# Fitting a minibinder to a YjbQ family protein

The target is a bacterial protein of the YjbQ family, or possibly one domain of it. Its site consists mainly of a helix and a neighbouring strand, which pairs with the third strand of a 74-residue minibinder.

Target sequence: MQDLTDRVNAAVAGSGVREGLCCVFVHHTSASLILCENADPQVRGDLEAFAARLVPDGDPLFRHVDEGDDDMPAHVRTVLTHASLTIPVVDGRCDLGTWQGVYLWEHRTAAHRRRITISVMGA

Starting binder: SVTLKLDGGDEATVYYNPKNNFFELTLDLNMGNDDDDDYEEVFKVVIEKDDDDEKVVRVLAFSKDDDVEVVVKV

The two are predicted to dock like this:
Amino acid sequence: MQDLTDRVNAAVAGSGVREGLCCVFVHHTSASLILCENADPQVRGDLEAFAARLVPDGDPLFRHVDEGDDDMPAHVRTVLTHASLTIPVVDGRCDLGTWQGVYLWEHRTAAHRRRITISVMGA
Amino acid sequence: SVTLKLDGGDEATVYYNPKNNFFELTLDLNMGNDDDDDYEEVFKVVIEKDDDDEKVVRVLAFSKDDDVEVVVKV
């Protein structure tokens, strides 16, 4: 997983928007977004381990195998999480909880390039 | 729009439409390594006016080792 919180905050700060919405969107079907606790990195470690147990690579349930053993599990994990997040902008900042971070969750095992758009609109 | 090349092969693209105050930051990230927690890049995006009262978007990229500033007219 990769922490996007500082990049999201930078987009909001650069926009000059004081009150509005910030949308974070992943342009992929095998990577996703979560809001997660950022105080203990073991929380994300446990989430990774749980997802790997819940939807293991190479699960014989899946009939779509042309793109490798990790492709359908990545799609399932993406369906179970978020393709987009909408975060309120209040007082020129994302209205996140004190320990709340925005994370990109890569579900494939090989190197991939991921495109994320952070859109900010308001007044 | 302006695209910046960042450390580790990442890219950031800034788009701003002042007519409707619509701002986008698009990240194109290289997700090659789960142990890449040393990736401490942050962005500071500043909208300013130049001497001709045209808006200029500055995108400041920060890594743990270096500061990088790019200035772009919109």
């Amino acid at each position: 997983m990769q922490d996007l919180t500082d990049r999201v905050n930078a987009a909001v700060a650069g926009s000059g928007v004081r009150e509005g919405l910030c949308c974070v969107f992943v342009h992929h079907t095998s990577a996703s977004l979560i809001l997660c606790e950022n105080a203990d990195p073991q929380v994300r470690g446990d989430l990774e381990a749980f997802a790997a147990r819940l939807v293991p690579d190479g699960d014989p349930l899946f009939r779509h195998v042309d793109e490798g053993d990790d492709d359908m599990p990545a799609h399932v994990r993406t369906v179970l999480t978020h393709a987009s997040l909408t975060i309120p902008v209040v007082d020129g900042r994302c209205d996140l909880g004190t320990w709340q971070g925005v994370y990109l969750w890569e579900h494939r095992t090989a190197a991939h390039r991921r495109r994320i758009t952070i859109s900010v609109m308001g007044a | 729009s302006v695209t910046l090349k960042l450390d580790g092969g990442d890219e950031a693209t800034v788009y701003y439409n002042p007519k409707n105050n619509f701002f986008e930051l698009t990240l194109d990230l290289n997700m090659g390594n789960d142990d890449d927690d040393d990736y401490e890049e942050v962005f500071k995006v500043v909208i300013e006016k130049d001497d001709d009262d045209e808006k200029v978007v500055r995108v400041l990229a920060f890594s743990k080792d270096d500061d990088v500033e790019v200035v772009v007219k919109v």

All structures and outcomes here come from computer predictions and may not match real binding. Each step changes the baseline, meaning the best design so far. The changed residues belong to the binder, and the partners they touch belong to the target.

## Step 1: aspartate in place of Asn21, methionine of Phe23, isoleucine of Leu29

Problem: Asn21 hydrogen-bonds to Gly122, Phe23 rests on the target helix and pairs with Val120, and Leu29 touches Ile116. If I introduce these changes, does predicted binding go down?

Solution: No, it holds about steady. The Gly122 and Val120 bonds go, but Met23 stays on the helix and Ile29 adds Gln2, perhaps compensating. The baseline stays.

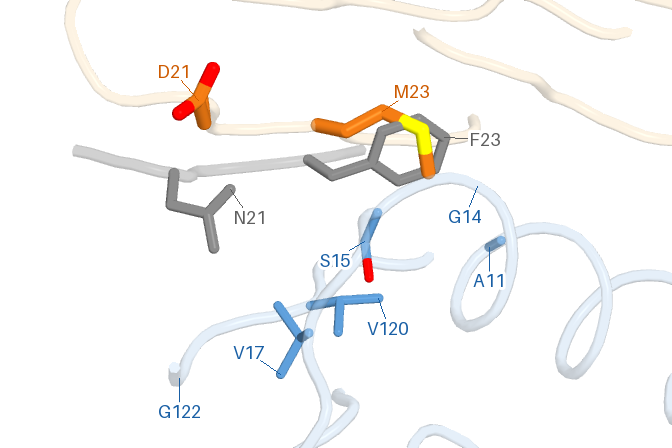
Met23 and Asp21 near target Ala11, Ser15 and Gly122, with old side chains gray, new ones orange and target residues blue. The close-ups each come from a single predicted structure, whose polar contacts are dashed; the text goes by what most predictions agree on, which may be fewer bonds.

## Step 2: phenylalanine in place of Leu25, glutamate of Leu27, tyrosine of Leu29

Problem: These third-strand leucines touch Ala11 and Ile118, Arg7, and Ile116, respectively. Is predicted binding worse or better without them?

Solution: Neither, roughly, so the baseline stays. The variant's placement is uncertain, making this weak evidence that the leucines are dispensable.

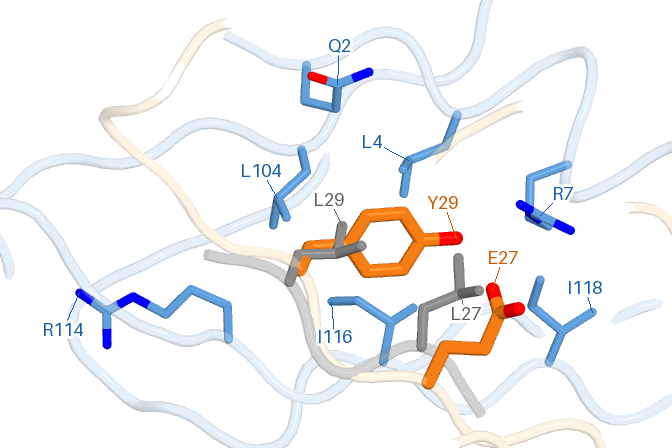
Tyr29 and Glu27 with target Arg7, Ile116 and Ile118.

## Step 3: valine in place of Leu27, asparagine of Met31, leucine of Phe43

Problem: Leu27 and Phe43 lean on Arg7, while loop residue Met31 reaches Gln2, Leu104, Glu106 and Arg114. What's the verdict?

Solution: Unfavourable, with weaker predicted binding. No reliable pose emerges, but short, polar asparagine may be a poor substitute for methionine's greasy reach.

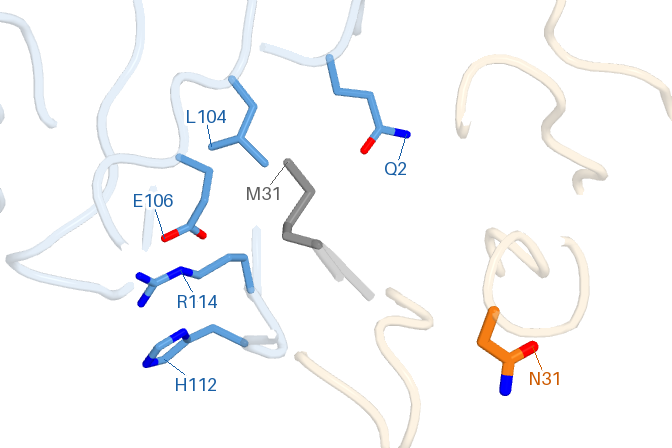
Asn31, overlaid on the baseline pose, with target Leu104, Glu106 and Arg114.

## Step 4: leucine in place of Asp34, phenylalanine of Asp38, glutamine of Glu41

Problem: These acidic residues, in and around the binder's helix, make no lasting target contact. Is modelled binding tightened or loosened?

Solution: Tightened, by the look of it, and this becomes the baseline. Leu34 grazes Gln2 and Gln41 grazes Arg7, while Phe38 has no stable partner. Shedding negative charge may help, but the contacts explain little.

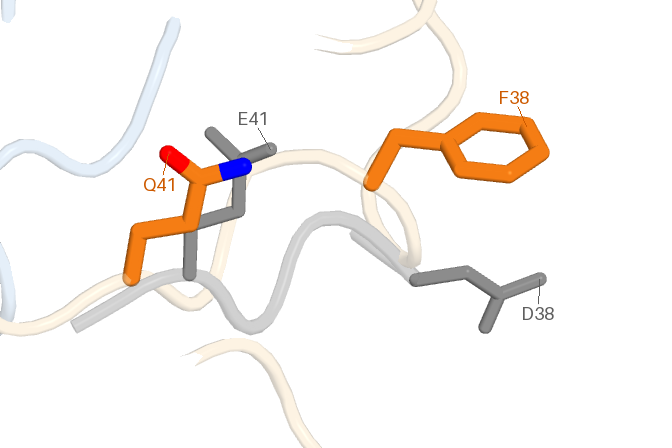
Phe38 and Gln41, with the old binder overlaid on the new pose and no target residue near enough to draw.

## Step 5: methionine in place of Phe23, phenylalanine of both Leu25 and Leu29

Problem: Phe23 and Leu25 share Ala11, and Leu29 covers Ile116. Should this combination be avoided?

Solution: Yes, predicted binding drops. The pose is unreliable, so crowding is only a guess, and each position has already changed in a neutral step.

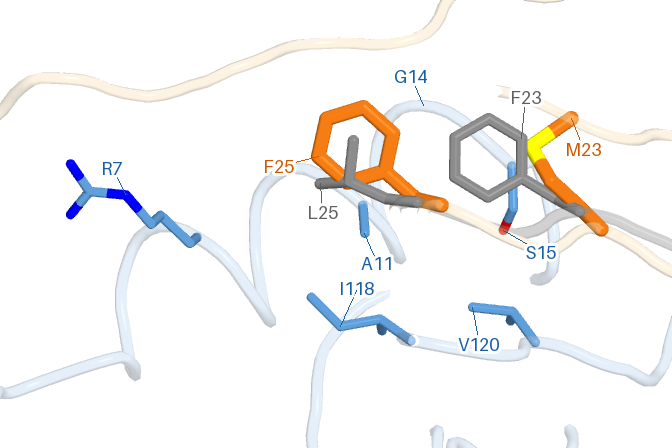
Met23 and Phe25 with target Ala11, Ile118 and Val120.

## Step 6: glutamate in place of Gly9, asparagine of Thr26, glutamine of Asn30

Problem: Gly9's backbone bonds to Arg113, Thr26 touches Arg115 and bonds to Thr117, and Asn30 skims His112 and Arg113. Is this variant expected to bind less or more avidly than the baseline?

Solution: Less avidly, with no dependable placement. Losing strand-friendly threonine or flexible glycine could be responsible.

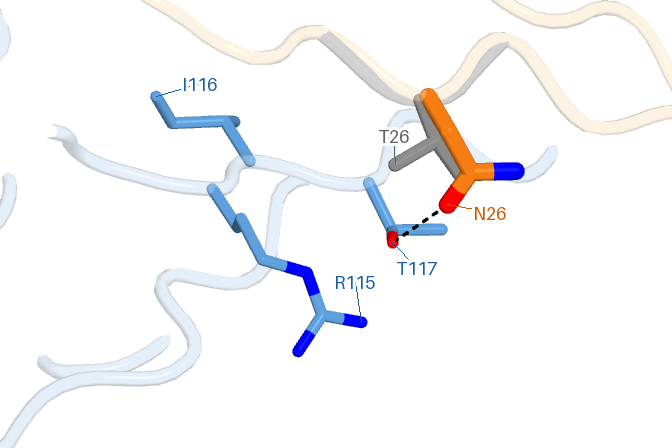
Asn26 with target Arg115, Ile116 and Thr117.

## Step 7: lysine in place of Asn21, arginine of Phe22, proline of Leu27, asparagine of Glu40

Problem: Asn21 skims Gly122, Phe22 covers Ser119 and Met121, Leu27 pairs with Ile116, and Glu40 has no regular partner. If I make these changes, does predicted binding go down?

Solution: Yes, sharply, leaving no trustworthy pose. Proline is the natural suspect, since it lacks the backbone NH used in strand pairing.

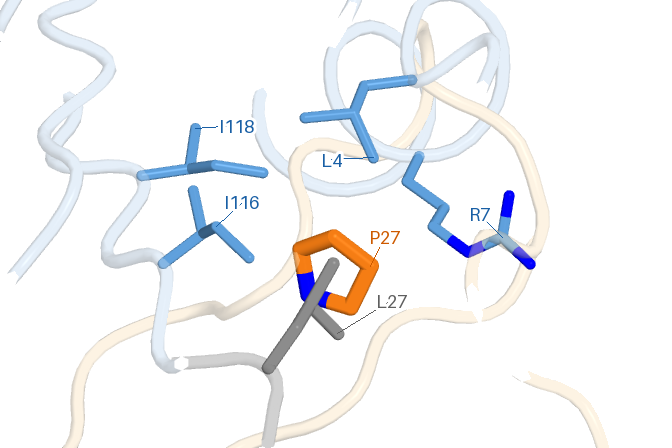
Pro27, overlaid on the baseline pose, with target Arg7, Ile116 and Ile118.

## Step 8: serine in place of Tyr39, isoleucine of Val45, glycine of Asp66

Problem: Tyr39 brushes Gln2 and Arg7, Val45 sits on Gly14, and Asp66 makes no lasting contact. Is predicted binding worse or better?

Solution: Neither. Ile45 adds a backbone bond to Gly14 and Ser39 only grazes Arg7, apparently with little net effect. The baseline stays.

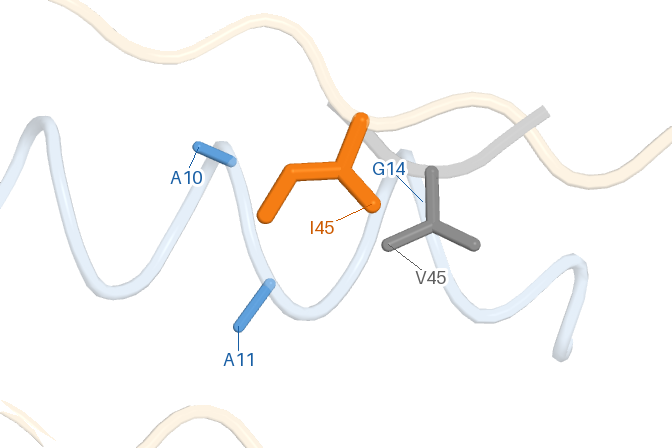
Ile45 with target Ala10, Ala11 and Gly14, the old binder overlaid on the new pose.

## Step 9: tyrosine in place of Asp10, phenylalanine of Asn21, tryptophan of Gln41

Problem: The old residues lightly touch Arg113, the Gly122 region and Arg7, respectively. What's the verdict?

Solution: Very unfavourable, with much weaker predicted binding. The rings may be too bulky for these margins, though no reliable pose confirms it.

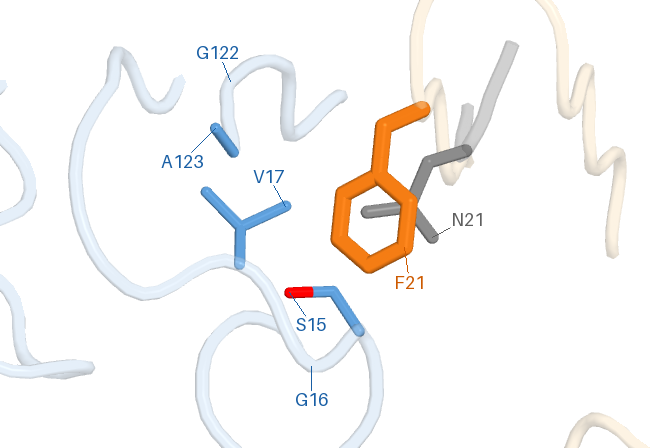
Phe21 with target Ser15, Val17 and Gly122.

## Step 10: serine in place of Asp10, valine of Phe22, leucine of Phe23

Problem: Asp10 skims Arg113, Phe22 covers Ser119 and Met121, and Phe23 spans Ala11, Gly14, Ser15 and Val120. Is modelled binding tightened or loosened?

Solution: Tightened, it seems, giving a new baseline. Leu23 keeps Ala11, Ser15 and the Val120 backbone bond, while Ser10 and Val22 touch only lightly. Smaller side chains may let the binder settle: its Leu25 now reaches Arg7 and its Tyr39 bonds to Gln2.

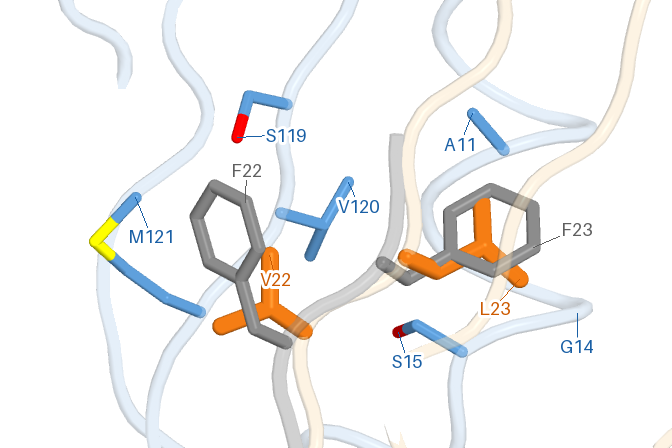
Leu23 and Val22 with target Ala11, Ser15, Ser119 and Met121.

## Step 11: asparagine in place of Asp28, alanine of Leu29, tyrosine of Phe38

Problem: Asp28 forms a salt bridge with Arg113, Leu29 covers Ile116, and Phe38 now lies against Arg7. Should these changes be avoided?

Solution: Together, yes: predicted binding plunges. The pose is uncertain, but asparagine cannot form a salt bridge and alanine probably leaves a hydrophobic gap.

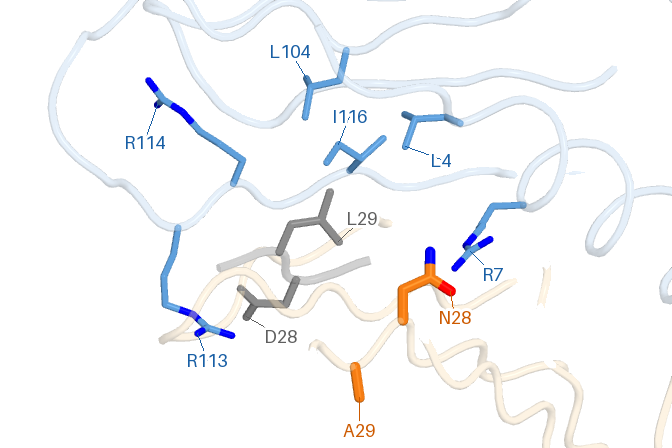
Ala29 and Asn28, overlaid on the baseline pose, with target Arg113, Arg114 and Ile116.

## Step 12: alanine in place of Gly32, leucine of Phe43, isoleucine of Val45

Problem: Gly32 brushes Ala111 and His112. On the binder's fourth strand, Phe43 touches Arg7 and Ala10, and Val45 meets Gly14. Is this variant expected to bind less or more avidly?

Solution: Far more avidly, and it becomes the baseline. Ala32 grazes Ala111, Leu43 keeps Arg7 and Ile45 keeps Gly14, so new contacts don't explain the gain. Leu43 and Ile45 appeared separately in sets that brought no improvement, so the combination or a stiffer loop may matter.

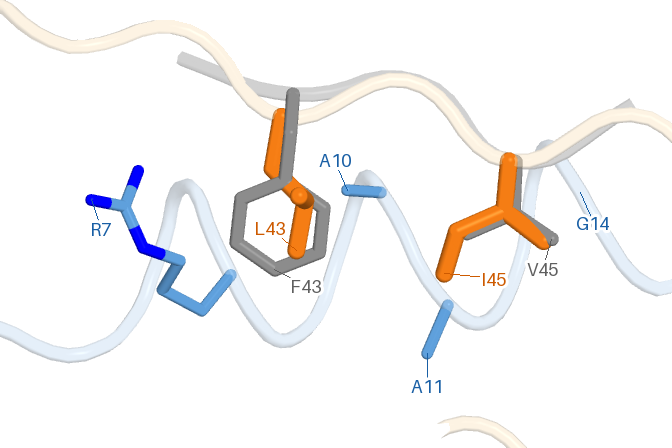
Ile45 and Leu43 with target Arg7, Ala10 and Gly14.

## Step 13: proline in place of Lys5, alanine of Asp7, valine of Ile47, leucine of Val57

Problem: Only Ile47 has a regular partner, Ser15. If I introduce these changes, does predicted binding go down?

Solution: No, it goes up, and the changes are kept. Val47 merely brushes Gly14 and the others stay off the interface, so the benefit may lie in the binder's own fold.

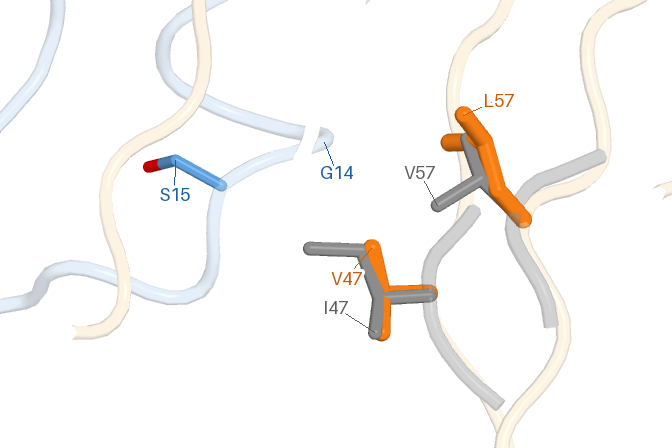
The Val47 and Leu57 changes with target Gly14 and Ser15.

## Step 14: valine in place of Leu4, arginine of both Glu24 and Tyr39, leucine of Lys55

Problem: Glu24 lies over Thr117 and Ser119, Tyr39 engages Gln2 and Asp3, and the others lack regular partners. Is predicted binding worse or better?

Solution: Neither, so the baseline stays. Arg39 only grazes Gln2. Arg24 keeps both partners, suggesting that charge matters little over these uncharged residues.

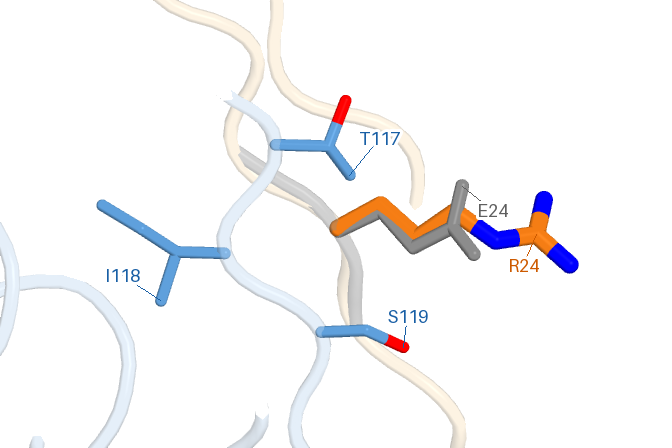
Arg24 with target Thr117, Ile118 and Ser119.

## Step 15: tryptophan in place of both Gly9 and Leu23, tyrosine of Leu29, valine of Leu43

Problem: Gly9 bonds to Arg113, Leu23 touches Ala11 and Ser15, Leu29 covers Ile116, and Leu43 meets Arg7. What's the verdict?

Solution: Strongly unfavourable for predicted binding, with no credible pose. Tyr29 appeared in a neutral step, so the bulky tryptophans are likelier suspects.

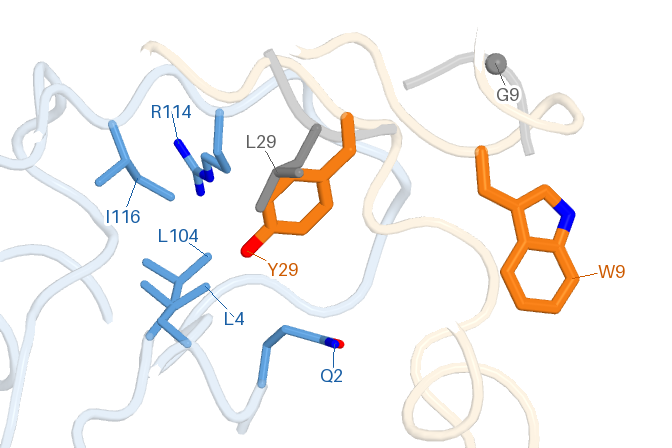
The Tyr29 and Trp9 changes with target Leu104, Arg114 and Ile116.

## Step 16: phenylalanine in place of Tyr16, arginine of Tyr39, lysine of Asp52

Problem: Only Tyr39 has regular partners, Gln2 and Asp3. Is modelled binding tightened or loosened?

Solution: Seemingly neither, and the baseline stays. Phe16 grazes Ser15, while Arg39 skims Gln2 and Arg7. Tyrosine's hydrogen bond to Gln2 again looks optional.

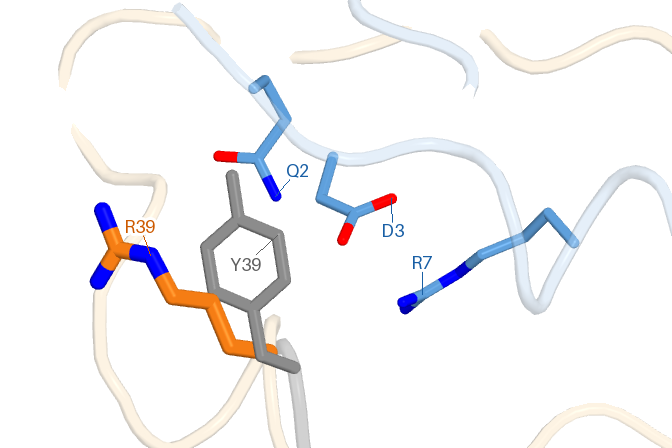
Arg39 with target Gln2, Asp3 and Arg7.

## Step 17: glutamate in place of both Val22 and Leu43, phenylalanine of both Leu23 and Leu27

Problem: Val22 skims the target strand, Leu23 touches Ala11 and Ser15, and Leu27 and Leu43 meet Arg7. Should this set be avoided?

Solution: Yes, predicted binding falls steeply. Both rings make contacts, but Glu43 leaves Arg7, and the binder's Leu25 and Ile45 lose packing. Added bulk and charge may disturb the shared hydrophobic layer.

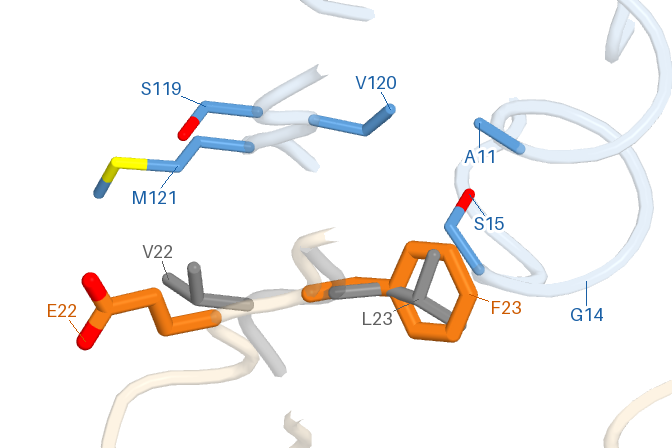
Phe23 and Glu22 with target Ala11, Ser15 and Val120.

## What this target wants

The best design comes from step 13 and carries the changes of steps 4, 10 and 12. Its predicted binding is far better than the starting design's, with a confidently modelled interface.

Final binder: SVTLPLAGGSEATVYYNPKNNVLELTLDLNMANLDDDFYEQVLKIVVEKDDDDEKVLRVLAFSKDDDVEVVVKV

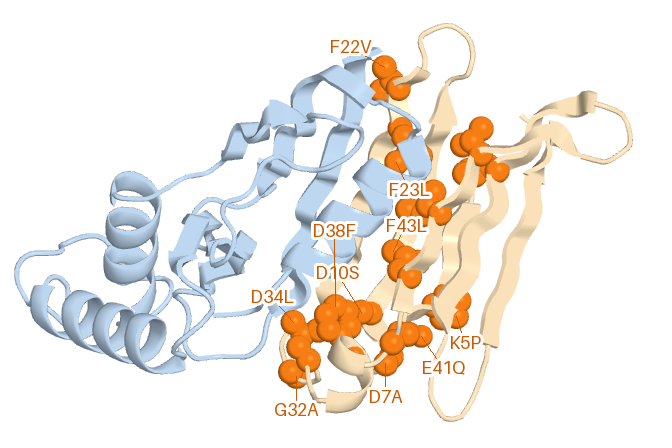
The final complex, with the target pale blue, the binder pale orange and changed side chains as orange spheres.

The predictions favor an unbroken binder strand whose positions 23, 25, 27 and 29 pair with target Val120, Ile118, Ile116 and Arg114. Leucine suits all four, covering the target's helix and isoleucines. Between them, binder Thr26 bonds to target Thr117 and Asp28 offers negative charge to target Arg113 and Arg115.

Around that strand, the favored binder keeps Gly9 by target Arg113, a long hydrophobic Met31 against Leu104, Phe38 and Leu43 against Arg7, and Ile45 over Gly14. Binder positions 24 and 39 look tolerant.

The predictions argue against proline in the pairing strand, several added aromatic rings at once, and stripping away the charge at 28 along with the bulk at 29. Because every step combines changes, these preferences remain inferences about individual residues.